The target is a VOC family protein from Alphaproteobacteria, possibly a single domain of it.

Target sequence: MADHGTFHWNELSTTDVEGAKAFYSEVVGWSYDEMPNMSGGTYWIAKSGDAMAGGLMDMPEAAPAGTPPHWMSYLAIDDVDSAIAKVPGLGGTVLVEAFDIPNIGRMAVIQDPQGAVISLMTPAAQG

Starting nanobody, numbered sequentially along the chain: QVQLVESGGGLVRTGGSLRLSCAASGSISSESVTKWYRQAPGLQREWIATITSSGKTYYASSVEGRFTGSRENEETVYLYLNNLEPEDTAVYYCEVIGYRGIPNYWGQGTQVTVSS

A model of the two together, with the target as the first chain:
């Protein structure tokens, strides 16, 4: 479990997952495991040796046509609800309010006052 | 290329109400977020409300309880201004933040003037 305030995960949303897998295999030597189908698509876990390095997935339906492929970072946070409540008053923006992902955790997406976007996640308790 | 148009501003007496609208001229993301700001003469632009894609709302303390945001659809958001006071006089702007912050759009503003 990641500590509060540290990077928890990184994931790529892309228009060509197979092309991306081939590219990063060559550039960084990644291999991939397929995650079981959870939300209507294939999620790939990139690995460096046995270490999990990040995720790769298709561009979500919510993304408008022409949205560029991009990486999203996730910060671990003890209580995402209390954190995002502070965001508007500090000049940031809650882009996606907190919601539960079964067996994964509770996440939100925010934008800082300068425009950078990051996800926050309270990981699910195992058990 | 998306354009935002604010409308619904005007002259209103103290205690009156207005409905502002922010309408996009093209397709925008179902995850887009609309923010409202205002700028009174000689003051800095002030954030006043945020309406998320699901319709959840956040308000600055200066307007909470008097202003209400609502989402009509992906392209159109309203801001209801109730119990208006002269200090609410300002140009009101909307900003639309697209999917995960990309792209970002601004309107030209609509004037609200509250008279005694």
């Amino acid at each position: 479990m990641a500590d509060h305030g540290t990077f928890h995960w990184n994931e790529l949303s892309t228009t060509d997952v197979e092309g991306a897998k081939a590219f990063y295999s060559e550039v960084v030597g990644w291999s991939y495991d397929e995650m079981p189908n959870m939300s209507g698509g294939t999620y790939w876990i990139a690995k460096s040796g046995d270490a999990m390095a990040g995720g790769l997935m298709d561009m979500p339906e919510a993304a408008p046509a022409g949205t560029p492929p991009h990486w999203m970072s996730y910060l671990a946070i003890d209580d995402v609800d209390s954190a995002i409540a502070k965001v508007p008053g500090l000049g940031g923006t809650v882009l996606v309010e907190a919601f539960d992902i079964p067996n994964i955790g509770r996440m939100a997406v925010i934008q800082d006052p300068q425009g950078a976007v990051i996800s926050l996640m309270t990981p699910a308790a195992q058990g | 290329q998306v354009q935002l148009v604010e409308s619904g501003g005007g002259l209103v007496r103290t205690g009156g109400s207005l409905r502002l609208s922010c309408a996009a001229s093209g397709s925008i993301s179902s995850e887009s977020v609309t923010k409202w700001y205002r700028q009174a003469p000689g003051l800095q632009r002030e954030w006043i409300a945020t309406i998320t894609s699901s319709g959840k709302t956040y308000y600055a303390s200066s307007v909470e309880g008097r202003f209400t945001g609502s989402r009509e659809n992906e392209e159109t958001v309203y801001l209801y201004l109730n119990n208006l006071e002269p200090e609410d006089t300002a140009v009101y702007y909307c900003e639309v933040i697209g999917y995960r912050g990309i792209p970002n759009y601004w309107g030209q503003g609509t004037q609200v003037t509250v008279s005694s």

All structures and effects described here are computed predictions, and none has been checked by experiment.

## Mutant 1: Y99I

Y99, in the binder's CDR3, rests against target loop residues A62, A63, P64 and T67. Replacing it with isoleucine is predicted to destabilize the complex severely. No reliable binding pose emerges, possibly because a short, branched side chain cannot span the surface that the ring covers. The starting design remains the current lead.

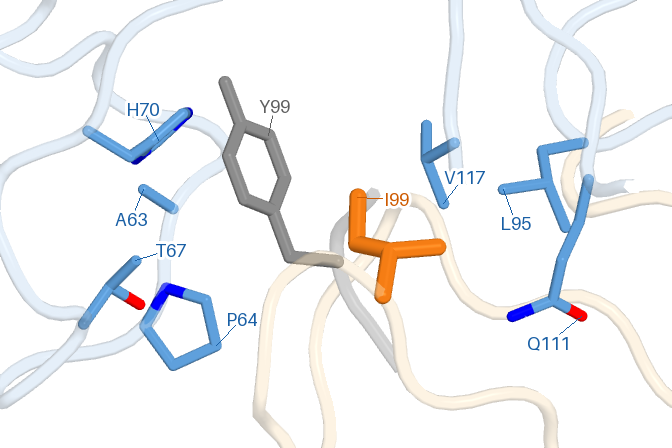
Y99I is overlaid on the earlier pose, with the old side chain gray, the new one orange and target residues, including A63, P64 and T67, blue. These views use one predicted model apiece and draw its polar contacts as dashes; the discussion ignores those that don't recur across predictions.

## Mutant 2: V33I/T52K

V33 in CDR1 contacts target L95, while T52 in CDR2 hydrogen-bonds to target E97. Together, V33I/T52K is expected to reduce affinity sharply. The nanobody can no longer be placed with confidence, so neither mutation can be singled out. Lysine near glutamate looks attractive, but opposite charges help only if the geometry allows.

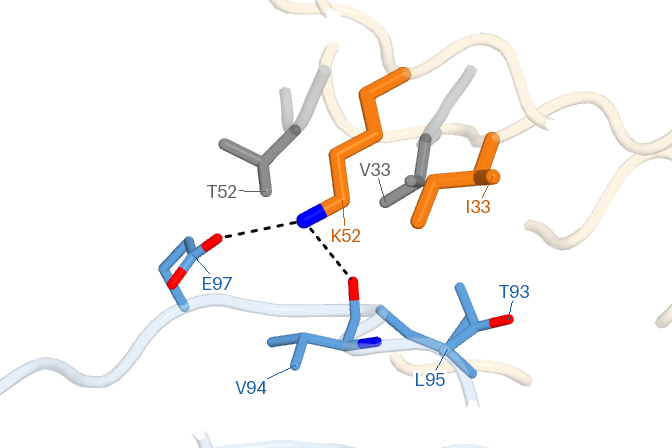
V33I/T52K is shown with target T93, V94, L95 and E97.

## Mutant 3: T50V

T50 in CDR2 only grazes target T93, and valine swaps its hydroxyl for a methyl group. A large predicted destabilization of the complex follows, with no dependable pose. So faint a contact does not explain the loss; the hydroxyl may matter within the nanobody itself.

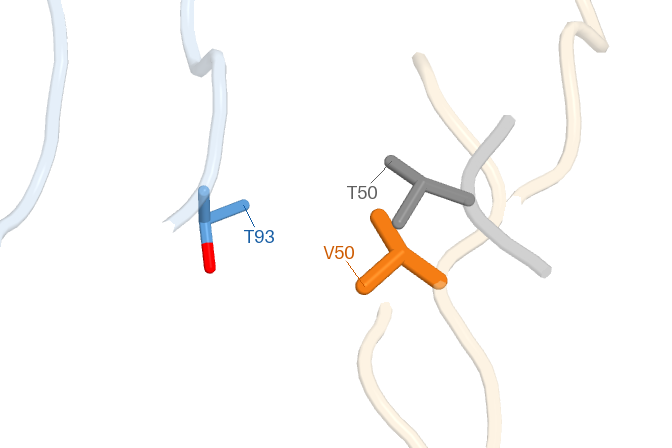
T50V appears beside target T93.

## Mutant 4: P103Y

P103 in CDR3 makes no lasting contact with the target. Tyrosine here is expected to enhance affinity, and this mutant becomes the current lead.

Y103 hydrogen-bonds to the backbone of target G66. Nearby, binder I102 gains contact with target P68, and binder R100 leaves target V109 to lie against and hydrogen-bond with target H70. The longer side chain probably helps by reaching the target loop, and removing proline may also let CDR3 settle differently.

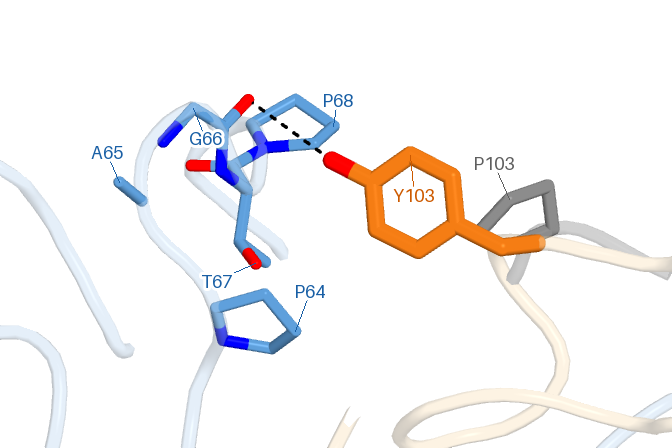
P103Y is shown with the target loop from P64 to P68.

## Mutant 5: Y58F/Y99E

Y58 in CDR2 lies against target P88 and V94, and binder Y99 covers target A62, A63, P64 and T67. Y58F/Y99E is predicted to destabilize the complex greatly, leaving its pose uncertain. Given Y99I, a charge in place of the ring at position 99 is the likelier cause, although the loss of the Y58 hydroxyl may contribute.

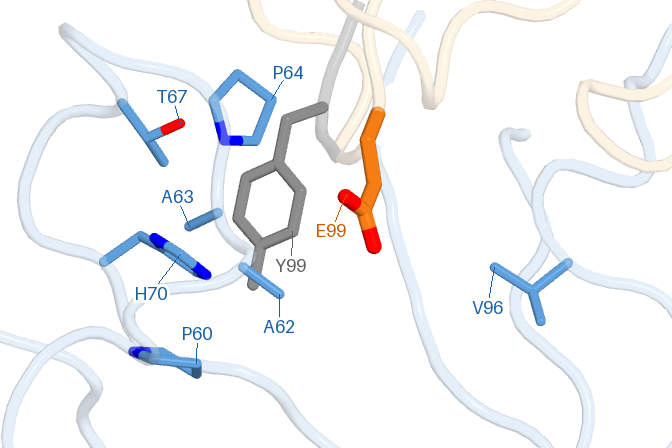
Y99E is drawn among target residues including A62, A63, P64 and T67.

## Mutant 6: T52L/I102Q

Binder T52 hydrogen-bonds to target E97, and I102 in CDR3 touches target P68 and H70. The pair T52L/I102Q is predicted to stabilize the complex, so both mutations join P103Y in the current lead.

L52 gives up the hydrogen bond and sits against target V94 and E97, while Q102 keeps its position's contacts and adds target T67. Binder R100 gains target V96 and V109, although binder W47, Y58 and I97 lose target P88, V94 and T93, respectively. Broader packing at either mutated site could explain the gain, but their contributions cannot be separated.

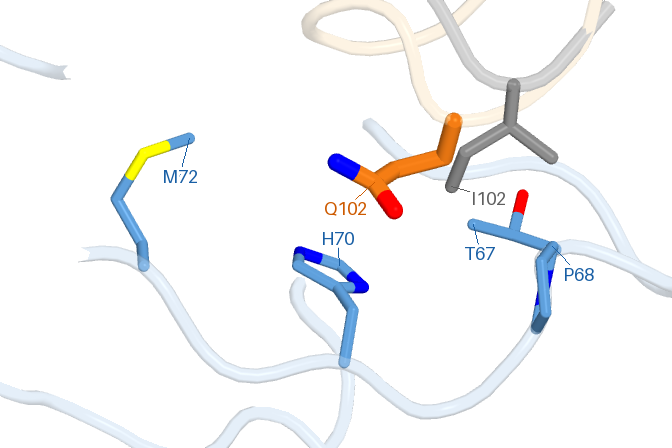
I102Q is shown with target T67, P68, H70 and M72.

## Mutant 7: S54D

S54 in CDR2 forms a hydrogen bond with target E97. Aspartate in its place is expected to reduce affinity. D54 hardly meets that glutamate, as one might expect of two negative charges. Binder K56 forms a salt bridge with target E97 and binder Y58 regains target V94, but these apparently fail to compensate.

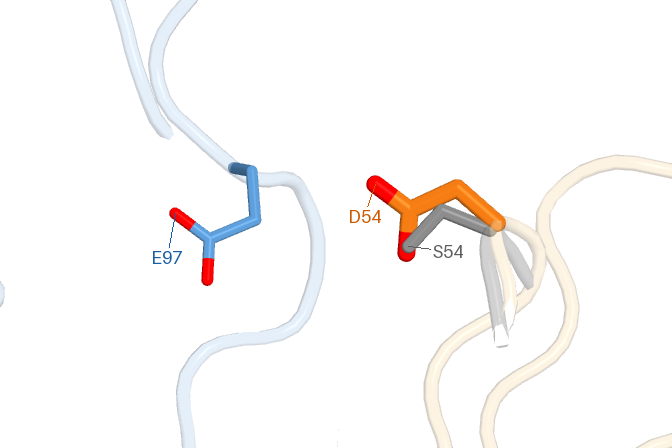
S54D appears next to target E97.

## Mutant 8: Y103D

In the current lead, binder Y103 leans on target P64. The prediction for Y103D is a destabilized complex. Like the original proline, aspartate finds no lasting target contact, which suggests that this position needs reach and packing surface. Renewed contact between binder Y58 and target V94 does not offset the loss.

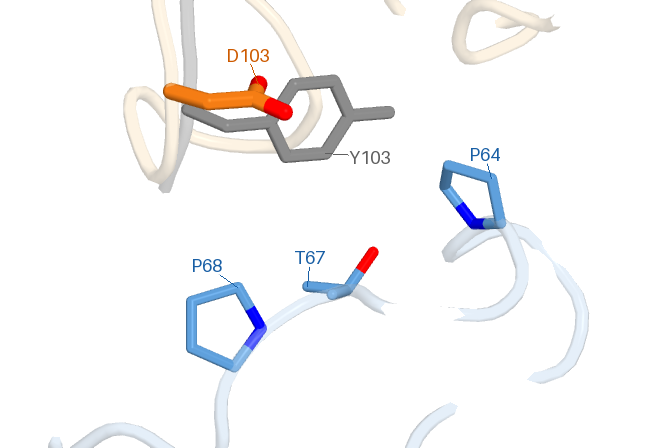
Y103D is shown with target P64, T67 and P68.

## Mutant 9: Y58L

Binder Y58 now touches only target P88. With leucine there, predicted affinity is essentially unchanged, and the current lead keeps its tyrosine. L58 meets the same proline, so a nonpolar surface seems sufficient here without an aromatic ring or hydroxyl. This strengthens the suspicion that Y99E drives the loss in Y58F/Y99E.

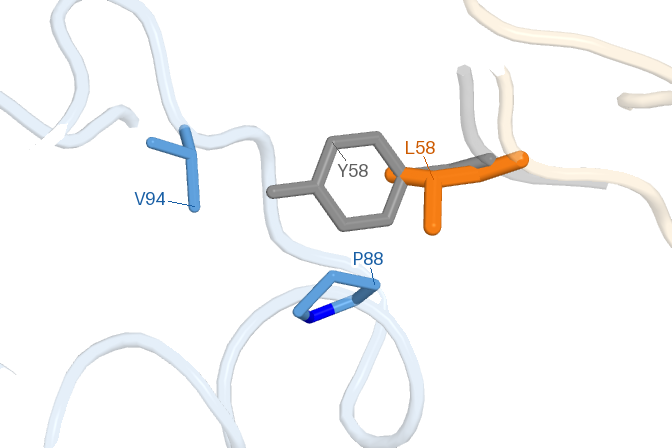
Y58L is drawn with target P88 and V94.

## Mutant 10: R100P/Y103W

Within CDR3, R100 contacts target V96 and V109, and Y103 contacts target P64. R100P/Y103W is expected to reduce affinity drastically. No trustworthy pose remains to inspect. Proline could distort the loop backbone, or tryptophan could be too bulky, and this double mutation cannot distinguish the two.

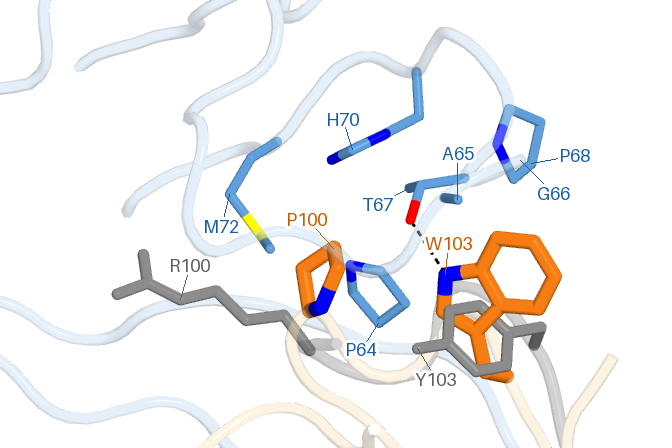
R100P/Y103W is shown with target P64 through P68, H70 and M72.

## Mutant 11: Y99H

Binder Y99 sits against target A62, A63 and H70 in the current lead. Histidine, another aromatic residue, is predicted to destabilize the complex strongly. H99 instead touches target P60, A63 and T67, while binder Q102 loses target T67. Taken with isoleucine and glutamate, this suggests that the site prefers tyrosine's large, neutral ring and that aromaticity alone is not enough.

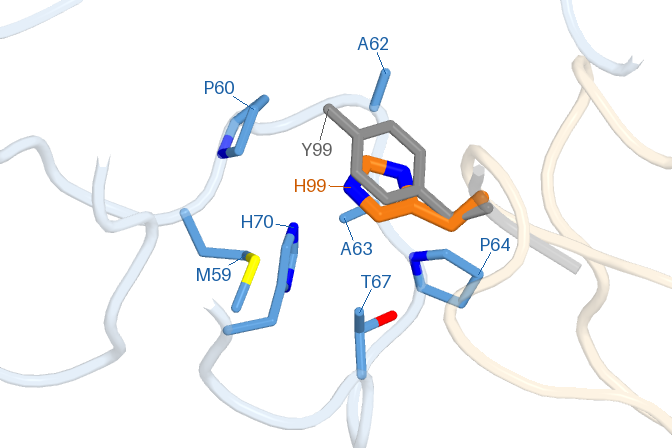
Y99H appears among target residues including P60, A62, A63, T67 and H70.

## Mutant 12: R100F/Q102F

Binder R100 lies along target V96 and V109, and binder Q102 along target T67, P68 and H70. Making both phenylalanine leaves the predicted stability of the complex about the same, and the pair is not adopted.

F100 retains only target V109, while F102 keeps the glutamine's partners. Binder W47 and Y58 regain target P88 and V94, and binder Y103 hydrogen-bonds to the backbone of target T67. Both mutations might be neutral, or their effects might cancel.

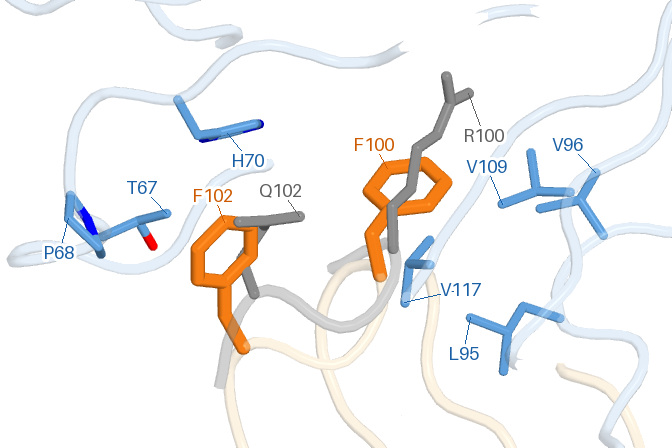
R100F/Q102F is shown with target residues including T67, P68, H70, V96 and V109.

## Mutant 13: Q102R

Binder Q102 spans target T67, P68 and H70, and arginine makes this side chain longer and positively charged. Reduced affinity is expected. R102 loses target P68, even as binder Y103 gains hydrogen bonds to target G66 and T67. Covering the proline may matter more than adding those polar contacts.

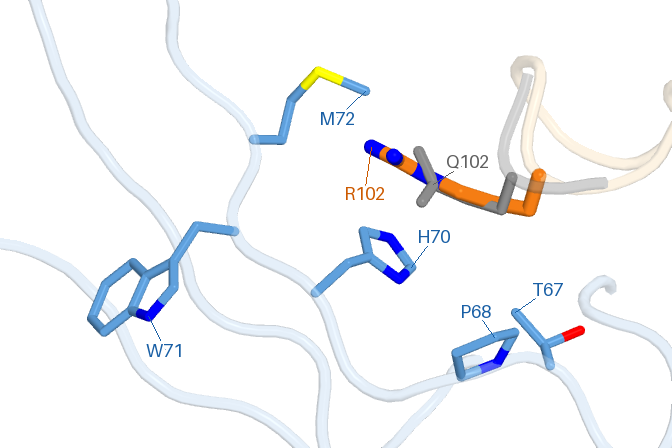
Q102R is drawn with target T67, P68, H70, W71 and M72.

## Mutant 14: I97H

I97 in CDR3 rests on L95, a strand residue of the target. Changing it to histidine is predicted to destabilize the complex. H97 still touches that leucine, but binder R100 loses target V96 and binder Q102 loses target T67. A polar ring is probably a poorer partner for leucine and may shift the rest of CDR3.

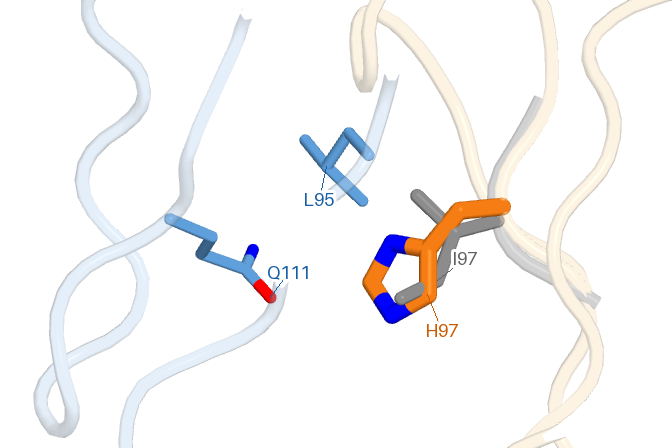
I97H appears with target L95 and Q111.

## Mutant 15: V33L/Y103S

Binder V33 meets target L95, and binder Y103 meets target P64. The combination V33L/Y103S is expected to reduce affinity. L33 preserves its contact, whereas S103 has no persistent partner and binder R100 loses target V96. The resemblance to Y103D points toward the missing tyrosine, although V33L may share the cost.

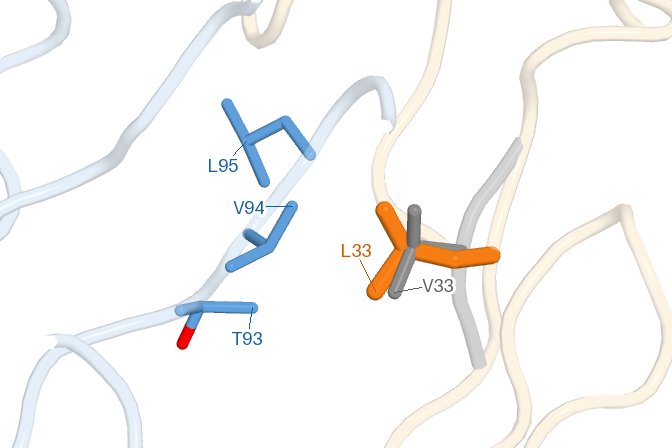
V33L is shown beside target T93, V94 and L95.

## Mutant 16: Q102F

Binder Q102, which touches target T67, P68 and H70, becomes phenylalanine while binder R100 stays in place. This mutation is predicted to stabilize the complex and is carried into the current lead.

F102 covers the same residues, probably fitting the proline and histidine rings better than a flexible amide does. Binder W47 and Y58 recover target P88 and V94, and binder R100 trades target V96 and V109 for a hydrogen bond to target H70. Comparison with R100F/Q102F implies that R100F cancels this benefit, perhaps because phenylalanine cannot make that bond.

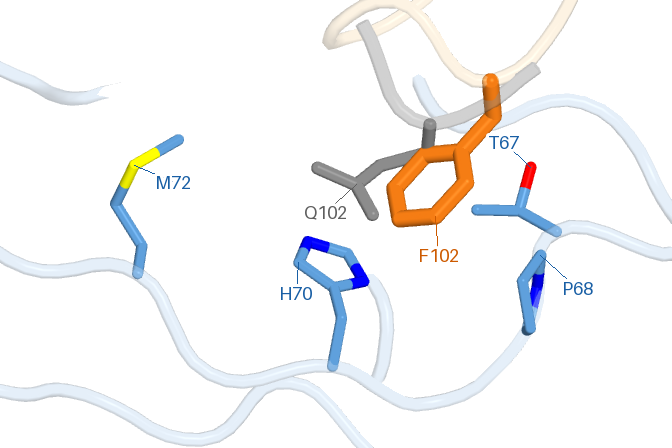
Q102F is drawn with target T67, P68, H70 and M72.

## Mutant 17: F102S

Binder F102 lies across target T67, P68 and H70. Serine at this position is expected to reduce affinity steeply. S102 merely brushes target T67 and P68, and binder R100 moves from target H70 and M72 back to V96 and V109, losing its hydrogen bond. The ring thus seems both to supply packing surface and to help position the neighboring arginine.

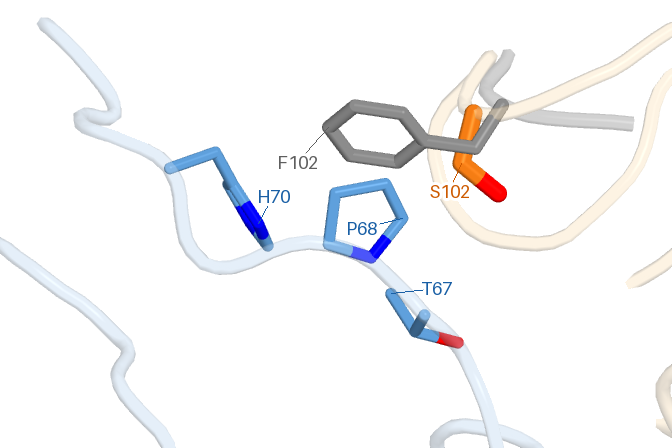
F102S is shown with target T67, P68 and H70.

## The resulting design

The best design overall carries T52L/I102F/P103Y. It has a confidently modelled interface, and its mutations together are expected to enhance affinity greatly over the start.

Final sequence: QVQLVESGGGLVRTGGSLRLSCAASGSISSESVTKWYRQAPGLQREWIATILSSGKTYYASSVEGRFTGSRENEETVYLYLNNLEPEDTAVYYCEVIGYRGFYNYWGQGTQVTVSS

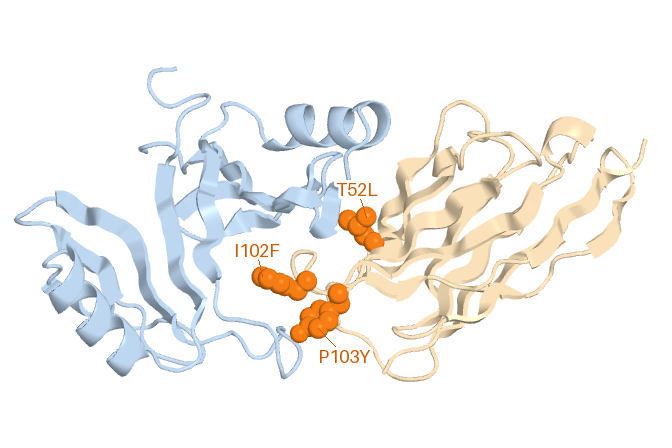
The whole final complex has the target in pale blue, the binder in pale orange and the side chains of T52L/I102F/P103Y as orange spheres.

## What this target wants from a binder

The predictions favor an aromatic CDR3 spread over the target's A62 to P68 loop and nearby H70. That means tyrosine at binder position 99, phenylalanine at 102 and tyrosine at 103, which in the final model rests on target P64 and hydrogen-bonds to target T67. Among these rings, binder R100 is favored as a partner for target H70 and M72.

Along the target's T93 to E97 stretch, the models favor aliphatic binder residues V33 and I97 against L95, and a neutral hydrogen-bond donor, binder S54, facing E97. Leucine fits at binder position 52, though its own benefit is not isolated, and either tyrosine or leucine at 58 serves against target P88. Binder S29, K35, W47 and K56 also make contacts, but their preferences are untested.

The predictions argue against replacing binder Y99, shortening 103, putting serine or arginine at 102, placing an acid at 54 or histidine at 97, and making the seemingly mild T50V. V33I/T52K and R100P/Y103W are also strongly disfavored as pairs, though the responsible mutation in each remains unknown.